The binder covers a patch of its target built from helix and loop residues, where positive, acidic, greasy and aromatic side chains lie close together. The target is the transcriptional regulator WhiB, possibly one domain of it; the binder is a nanobody, which reaches it through three loops, CDR1, CDR2 and CDR3. The structures are computed models, and whether each change helps, hurts or leaves binding alone was also judged by computation, not measured. Residues are numbered sequentially along each chain as shown.

Target sequence: MFTEELRVRDPWKQYANCLGVDPDLFFPERGASTKEAKRVCGACVVRSECLEYALANGEKFGIWGGMSERERRRVRRERAEARREASESATA
Starting binder sequence: QVQLQESGGGLVQAGGSLRLTCALSERIFDDYSMGWFRQPPGKEREFVASLRGSIDRTHYTDSVKGRFTISRDNAENTLYLQMNSLKTEDTAVYYCAATDPFSRFREEYVKYWGQGTQVTVSS

In silico complex, binder last:
Amino acid sequence: MFTEELRVRDPWKQYANCLGVDPDLFFPERGASTKEAKRVCGACVVRSECLEYALANGEKFGIWGGMSERERRRVRRERAEARREASESATA
Amino acid sequence: QVQLQESGGGLVQAGGSLRLTCALSERIFDDYSMGWFRQPPGKEREFVASLRGSIDRTHYTDSVKGRFTISRDNAENTLYLQMNSLKTEDTAVYYCAATDPFSRFREEYVKYWGQGTQVTVSS
Repeated sequence: MFTEELRVRDPWKQYANCLGVDPDLFFPERGASTKEAKRVCGACVVRSECLEYALANGEKFGIWGGMSERERRRVRRERAEARREASESATA
Repeated sequence: QVQLQESGGGLVQAGGSLRLTCALSERIFDDYSMGWFRQPPGKEREFVASLRGSIDRTHYTDSVKGRFTISRDNAENTLYLQMNSLKTEDTAVYYCAATDPFSRFREEYVKYWGQGTQVTVSS
């Protein structure tokens, strides 16, 4: 019954650098600095996985993978534009 | 889908103890921070205790410190809240909750809720 595939849904979460840090750092009040949170994320070996998780789930708050909500919104827009261009090429 | 099911609530006299259990339908405390909220009669739901991810870091609201203990059993895939020295003000519906391990353990960030179990403390 117990296999690694069945036991672990998001195995990267266990390696996140922020687990030992107060989560309030990554959920700053509006206008507060994000510099320290981004520094912690910058040292995280699973930064890319964390960002992709947040993008896929549409996370609207907090610093994920070193990116603010505003930065993640820009990434989603850029990817949506790229998908439209690829789809138009495949359809044509 | 993660599903949470509370049990162990009931009626107890002040000074007594109860142990709440939260069964998870899927494995893995390592993927979530888990905890308990409660809603007293006629009041807003409030934080009680949390257990953060794989690092076993616990937090308690001040009114329950020293009386309540949150713990988990990975083999049974369950979360516990041991409630000792119960007071009438501990009367509430108790909810099991799960958030991402990186998030604040606050109501607005909860991804999965249990249905609630009633705890009633009589004097």

In the starting model, CDR1 faces the target's R9 and K13. CDR2 reaches C18, V21 and P23 on the target. CDR3 spreads over target residues from W12 to W64, including the acids D24 and E59. Each round changes the current lead, and a changed version replaces it only if predicted to bind better.

Round 1: what happens with S33V/T99R/S103Y? Binder S33 (CDR1) and T99 (CDR3) have no steady target contact, while S103 (CDR3) rests on the target's F27.

Prediction: the triple change is inferior by the score, so the start remains the current lead. The model is too uncertain to show where the new side chains go, and the three effects cannot be separated.

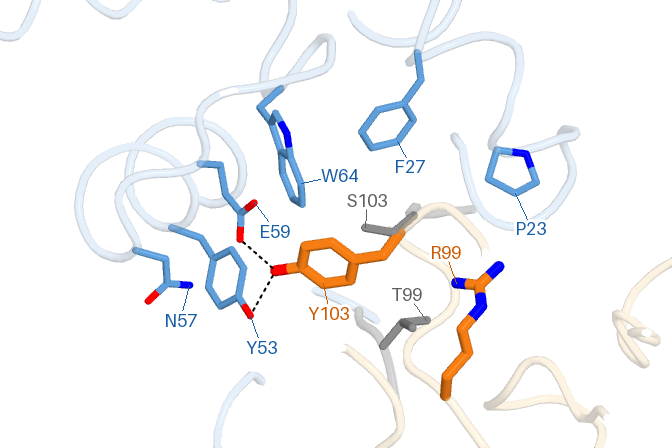
Close-up of S103Y and T99R, with old side chains gray, new ones orange and target residues including F27, Y53 and W64 blue. Here and below, any dashes link polar atoms that lie close in one sampled model; the discussion ignores those that don't recur across predictions.

Round 2: does P101I help or hurt? P101, in CDR3, packs against the target's K13 and L19.

Prediction: computed binding goes up by a large margin, and I101 is carried forward. It touches the same two target residues, and binder D31 now also packs on K13, though S103 and R104 each lose a contact with F27. Isoleucine's greasy, branched side chain may suit L19 better than proline does.

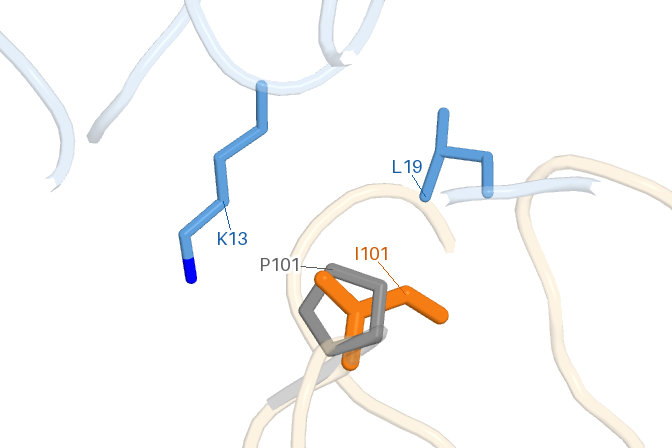
Close-up of P101I beside target residues K13 and L19.

Round 3: how does the lead take R104W/K111S? Both positions are in CDR3. R104 packs on the target's P23, D24 and F27 and forms a salt bridge with D24; K111 forms one with E59.

Prediction: the pair is a much poorer predicted binder, and the lead stands. No reliable placement emerges for either residue. Tryptophan's bulk or the loss of K111's charge could be responsible, but this round cannot say which.

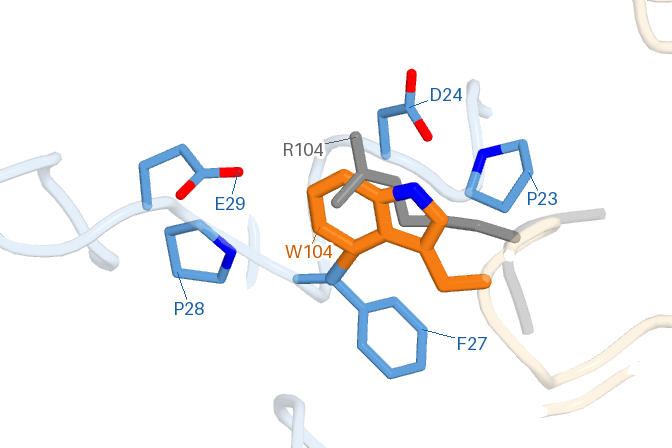
Close-up of R104W near target residues P23, D24 and F27.

Round 4: what does E26Q/R27Q/D31W do to CDR1? E26 forms a salt bridge with the target's R9, and R27 packs on R7. D31 packs on K13 and bonds to it through its own backbone, but sits near the like-charged D10.

Prediction: predicted affinity decreases, and the lead is kept. Q26 only grazes V8 and R9, Q27 makes a backbone hydrogen bond to R9, and W31 packs on R9, K13 and Q14. New contacts therefore don't rescue the trio. One likely cost is the loss of two acids facing a positively charged area.

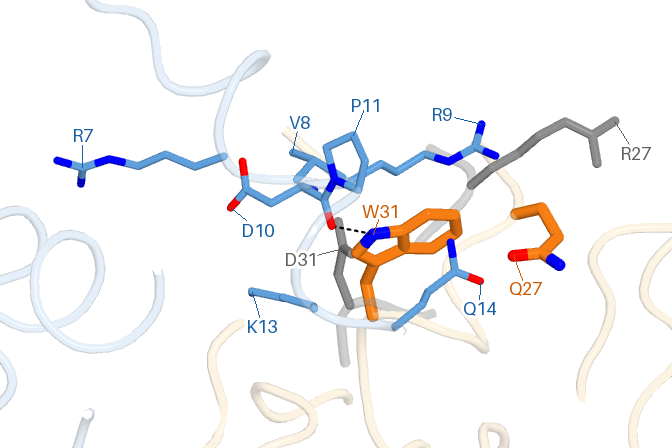
Close-up of D31W and R27Q near target residues R7, R9, D10 and K13.

Round 5: can R104 be cut back to nothing, as R104G? The arginine still packs on the target's P23, D24 and F27 and pairs with D24.

Prediction: the glycine version comes out behind, so R104 stays. G104 hardly meets P23. Binder R106 picks up a salt bridge with D24 and S103 regains F27, yet that isn't enough. Glycine has no side chain to cover this spot, which probably matters more than the lost charge.

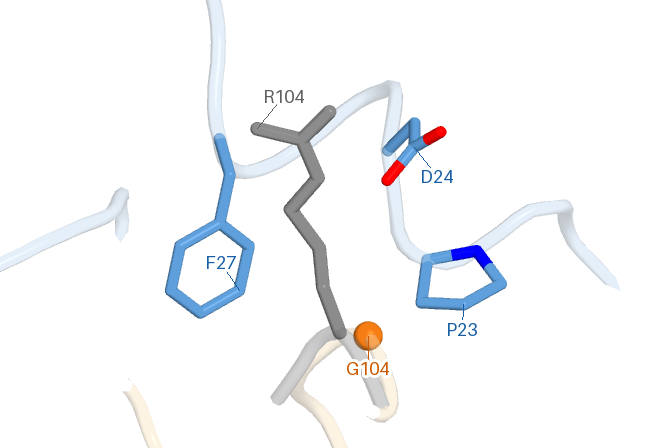
Close-up of R104G with target residues P23, D24 and F27.

Round 6: what if three arginines go at once, as R27L/R52L/R104Y? R27 packs on the target's R7. R52, in CDR2, packs on L19 and P23, and its side chain hydrogen-bonds to the backbone of L19 and V21. R104 has the contacts already described.

Prediction: computed binding goes down steeply, and the lead is unchanged. The new side chains cannot be placed with confidence. Leucine cannot make R52's hydrogen bonds, a plausible part of the loss, but no single change can be blamed.

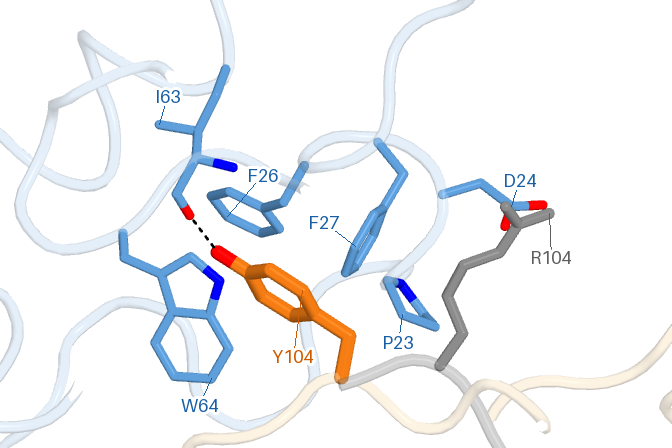
Close-up of R104Y near target residues P23, D24, F27 and W64.

Round 7: does R104T behave like the glycine at this position? Threonine is small and uncharged, but it has a side chain with a hydroxyl group.

Prediction: affinity is essentially level with the lead, which therefore stays as it is. T104 still packs on P23, D24 and F27, and a hydrogen bond to D24 takes the place of the salt bridge. S103 gains F27, while D31 loses its contacts with K13. Contact and polarity at D24 seem able to stand in for full charge.

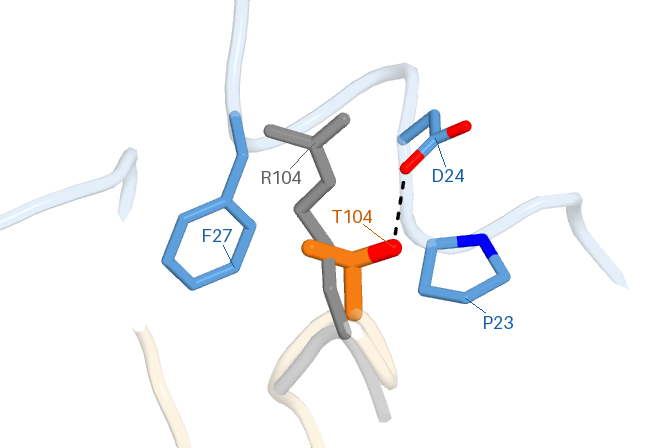
Close-up of R104T with target residues P23, D24 and F27.

Round 8: what follows from D30A/S54F/D100Q? D30 (CDR1) and S54 (CDR2) only brush the target's K13 and L19, respectively. D100 (CDR3) forms a salt bridge with K13, hydrogen-bonds to Y53, and packs on Y53 and W64, despite lying near the like-charged E59.

Prediction: the trio is far inferior by the score and is dropped. Its contacts can't be read reliably. Losing D100's charge beside K13 is a reasonable suspect, though the other two changes cloud the picture.

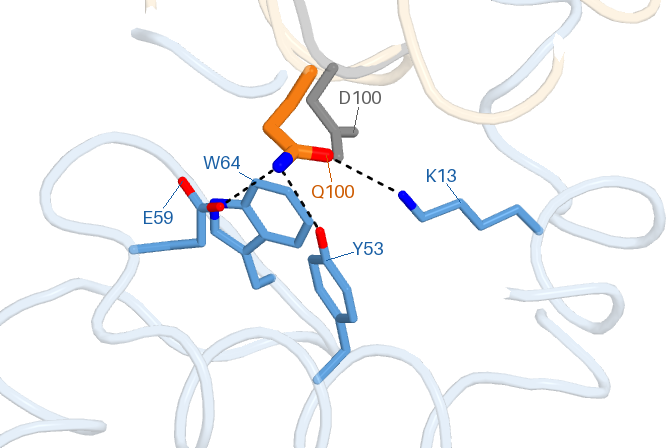
Close-up of D100Q near target residues K13, Y53, E59 and W64.

Round 9: can S33V/T99A/I101F improve the lead? S33 and T99 still have no steady contact with the target, while I101 packs on K13 and L19.

Prediction: the combination falls far behind, and I101 is retained. No dependable pose shows what F101 does. An aromatic ring may be too bulky for the space isoleucine fills, but the companion changes leave that open.

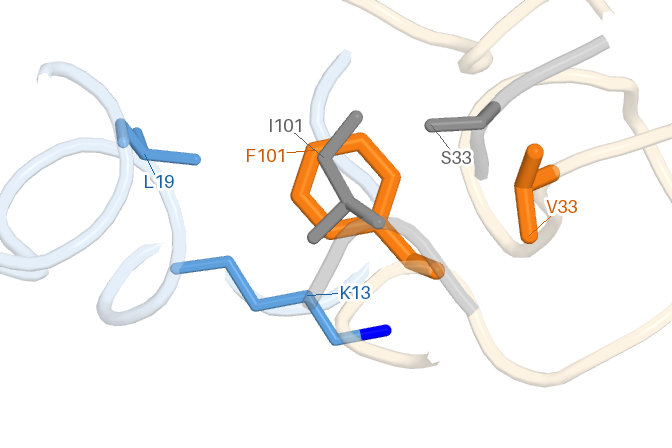
Close-up of I101F and S33V near target residues K13 and L19.

Round 10: how do two leucines fare, as F102L/R104L? F102 reaches deep into the target surface, packing on W12, K13, A16, C18, L19 and W64. R104 is still the arginine.

Prediction: this is a poorer predicted binder, and the lead holds. L104 keeps its packing on P23, D24 and F27 but loses the salt bridge. L102 holds on to W12, L19 and W64 and gives up K13, A16 and C18. The smaller, non-aromatic side chain probably covers less, though the two changes aren't separated.

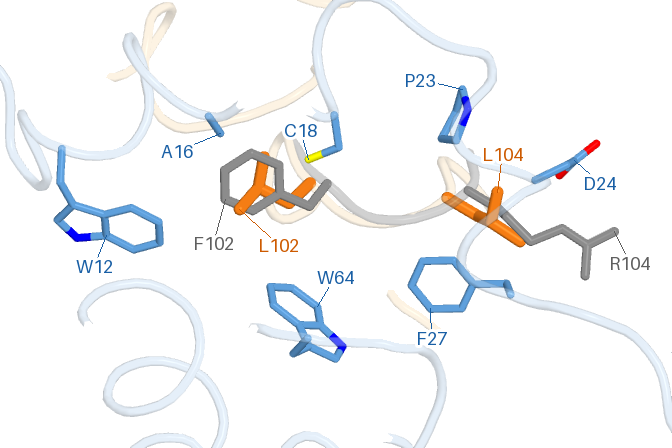
Close-up of F102L and R104L with target residues W12, C18, D24, F27 and W64.

Round 11: what does D30R/F102V/K111T bring? D30 brushes the target's K13, F102 fills the same broad site, and K111 pairs with E59.

Prediction: predicted affinity decreases greatly, so none of it is kept. The new contacts are too uncertain to describe. Valine is much smaller than phenylalanine, a possible cause, but R30 also adds positive charge near K13, and T111 removes charge near E59.

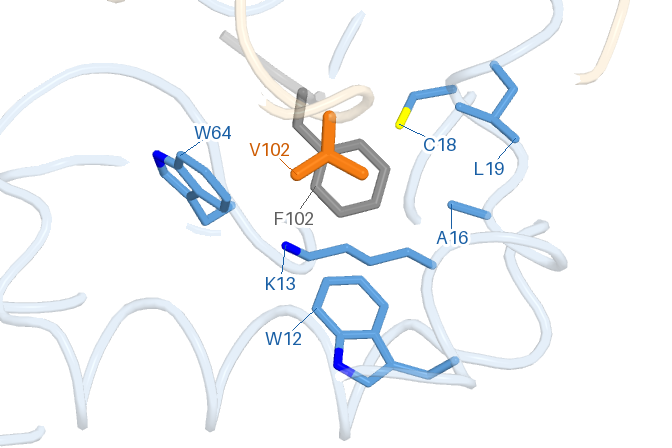
Close-up of F102V among target residues W12, K13, L19 and W64.

Round 12: what about Y32W/S103I/R104T? Y32 (CDR1) just reaches the target's R9, and S103 lightly touches P23, F27 and W64. R104T has already been seen alone.

Prediction: the trio comes out ahead and becomes the current lead. W32 has no steady target contact, I103 packs on F27 and W64, and T104 again packs and hydrogen-bonds at D24. R106 now pairs with D24 and E29. Since R104T alone made little difference, I103's greasy contact is a likely contributor, but Y32W was not isolated.

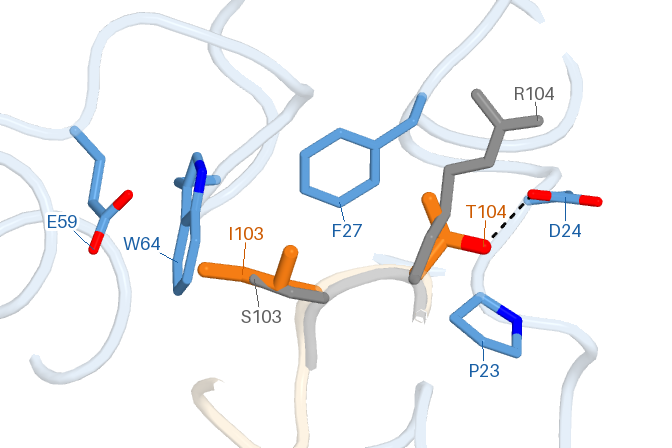
Close-up of R104T and S103I near target residues P23, D24, F27 and W64.

Round 13: how does E26D/S54L change the lead? E26 pairs with the target's R9, and S54 currently has no steady target contact.

Prediction: computed binding goes up, and both changes are carried forward. D26 keeps the salt bridge with R9. L54 packs on V8, K13, Q14 and L19, so added greasy contact is a plausible reason, though the pair came together. D31 gains a salt bridge with R9 and F102 gains Y53, while D100 loses its salt bridge with K13.

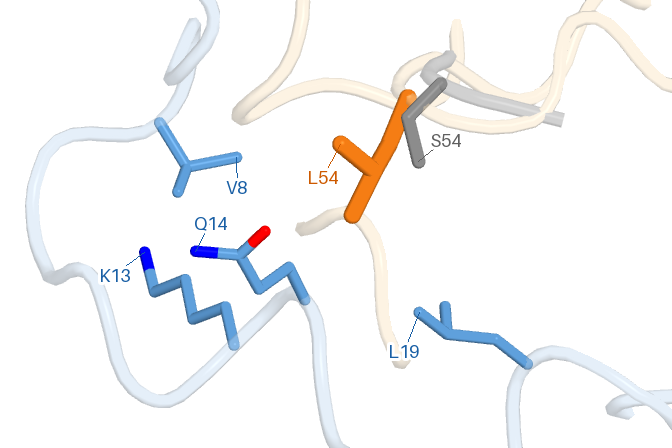
Close-up of S54L with target residues V8, K13, Q14 and L19.

Round 14: does D100Y suit the site? D100 now hydrogen-bonds to and packs on the target's Y53, still close to the like-charged E59.

Prediction: tyrosine is far inferior by the score, and D100 remains. Y100 hardly meets Y53, F102 loses its contact there, and K111 loses its salt bridge with E59. The larger side chain seems to fit poorly.

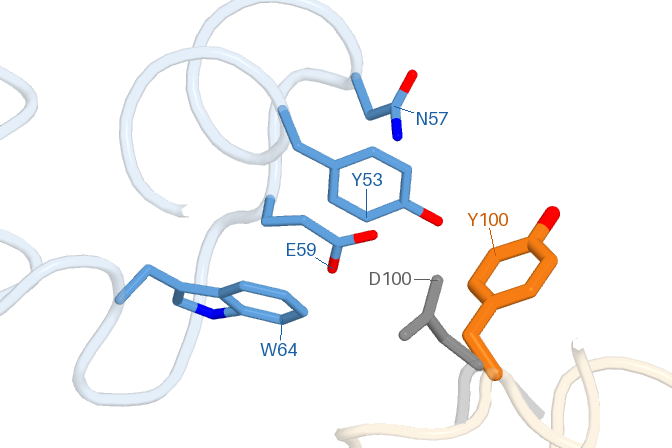
Close-up of D100Y near target residues Y53, N57, E59 and W64.

Round 15: what happens with L54D/I103Y/T104R? L54 packs on the target's V8, K13, Q14 and L19; I103 on F27 and W64; T104 on P23, D24 and F27, with a hydrogen bond to D24.

Prediction: the trio is a much poorer predicted binder, and the lead stays. The model gives no trustworthy new contacts. Swapping greasy L54 for a charged residue may hurt near L19, but the three effects are tangled.

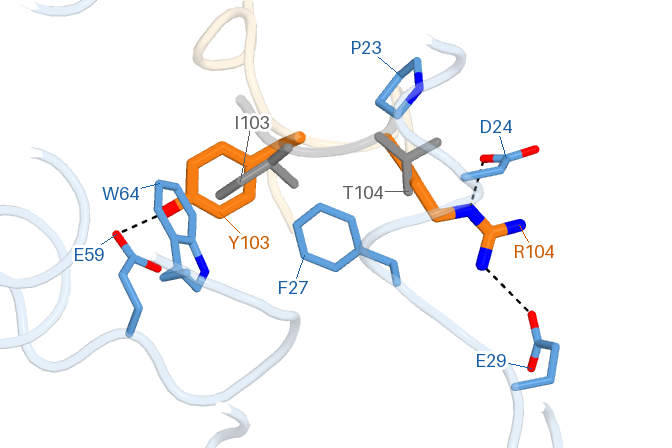
Close-up of T104R and I103Y near target residues P23, D24, F27 and W64.

Round 16: can isoleucine replace an aromatic residue, as Y109I? Y109, in CDR3, packs on the target's F27 and F61.

Prediction: predicted affinity drops sharply, and Y109 is kept. I109 has no reliable pose. Here the change stands alone, and the loss of an aromatic ring between two phenylalanines is the likely reason.

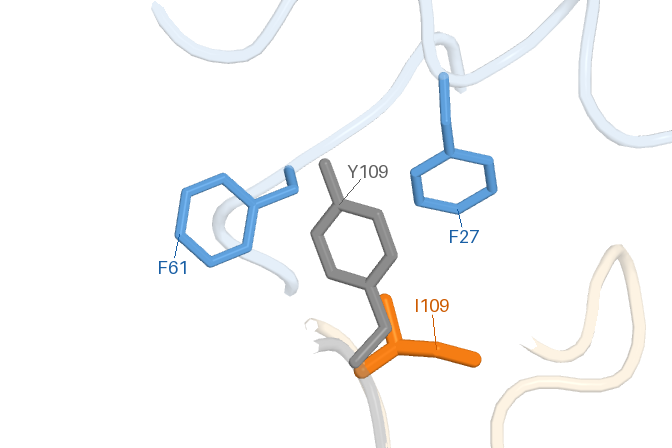
Close-up of Y109I with target residues F27 and F61.

Round 17: is D100H a closer substitute for the aspartate? Histidine is polar and can still hydrogen-bond.

Prediction: the histidine version comes out behind, and D100 stays. H100 keeps the hydrogen bond to the target's Y53 but not the packing, and F102 loses Y53 too. That hydrogen bond alone doesn't seem to be enough.

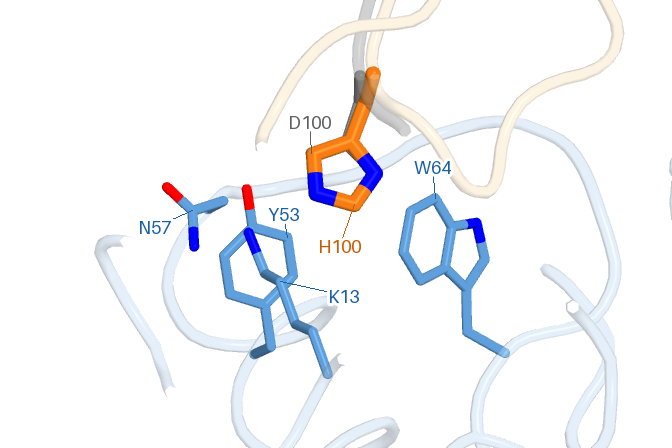
Close-up of D100H near target residues K13, Y53, N57 and W64.

Round 18: what does D31L do? D31 forms salt bridges with the target's R9 and K13, packs on V8 and R9, and its side chain hydrogen-bonds to R9's backbone.

Prediction: leucine is inferior by the score, and D31 remains. L31 only skims R9, D10 and K13. An uncharged side chain cannot pair with those two positive residues, which probably explains the loss.

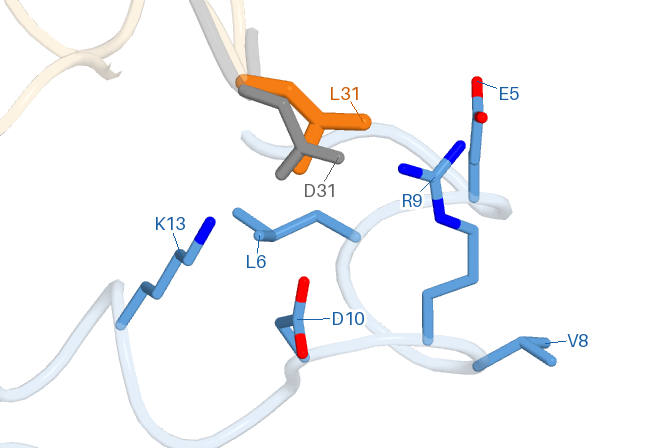
Close-up of D31L near target residues V8, R9, D10 and K13.

Round 19: can D100 be trimmed, as D100A? This removes the polar group that meets the target's Y53, and also the charge near E59.

Prediction: computed binding falls by a wide margin, and D100 is retained. The alanine has no dependable pose. Relieving the like charge near E59 evidently doesn't compensate; losing the polar contact with Y53 may be part of the cost.

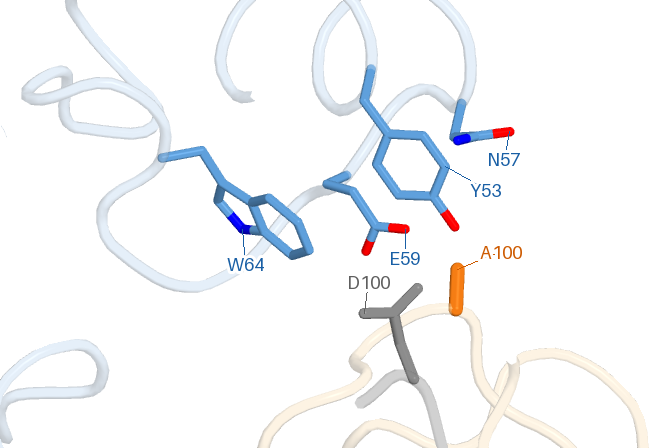
Close-up of D100A near target residues Y53, N57, E59 and W64.

The best design overall is the lead from round 13, carrying E26D/Y32W/S54L/P101I/S103I/R104T. It is a far better predicted binder than the start.

Final binder sequence: QVQLQESGGGLVQAGGSLRLTCALSDRIFDDWSMGWFRQPPGKEREFVASLRGLIDRTHYTDSVKGRFTISRDNAENTLYLQMNSLKTEDTAVYYCAATDIFITFREEYVKYWGQGTQVTVSS

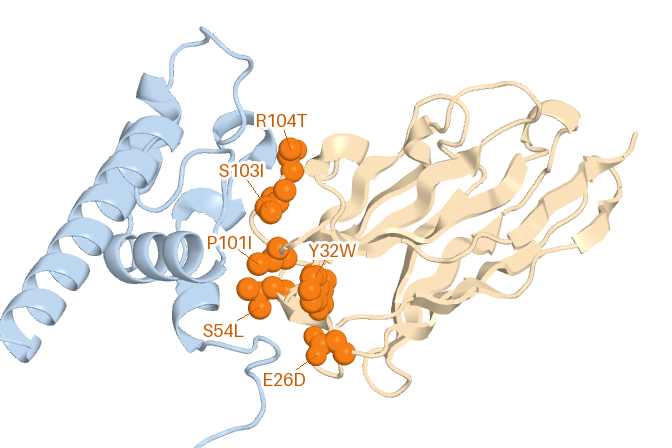
The whole final complex, with the target pale blue, the binder pale orange, and the side chains that differ from the start as orange spheres.

What does this target want from a binder? The predictions favor acids in CDR1 facing the target's R9 and K13. D31 has the clearest support, while 26 keeps its salt bridge as either acid. In CDR2, a greasy residue at 54 looks useful beside V8 and L19, though it was never tested alone; R52 is best left in place, with similar doubt.

In CDR3, isoleucine at 101 has direct support beside K13 and L19. Position 102 appears to need a large aromatic side chain for the surface around W12 and W64, though smaller ones were tried only in company. A greasy residue at 103 probably helps against F27 and W64. Position 104 needs some side chain over P23, D24 and F27: threonine matches arginine, and glycine falls short. Y109 should stay aromatic between F27 and F61.

D100 should stay aspartate: every replacement tried lost ground, and the contacts only partly show why. K111's pairing with E59 looks worth keeping, but was never tested alone. Above all, the predictions advise against emptying a contact site, putting bulk at 100, or removing the acid at 31.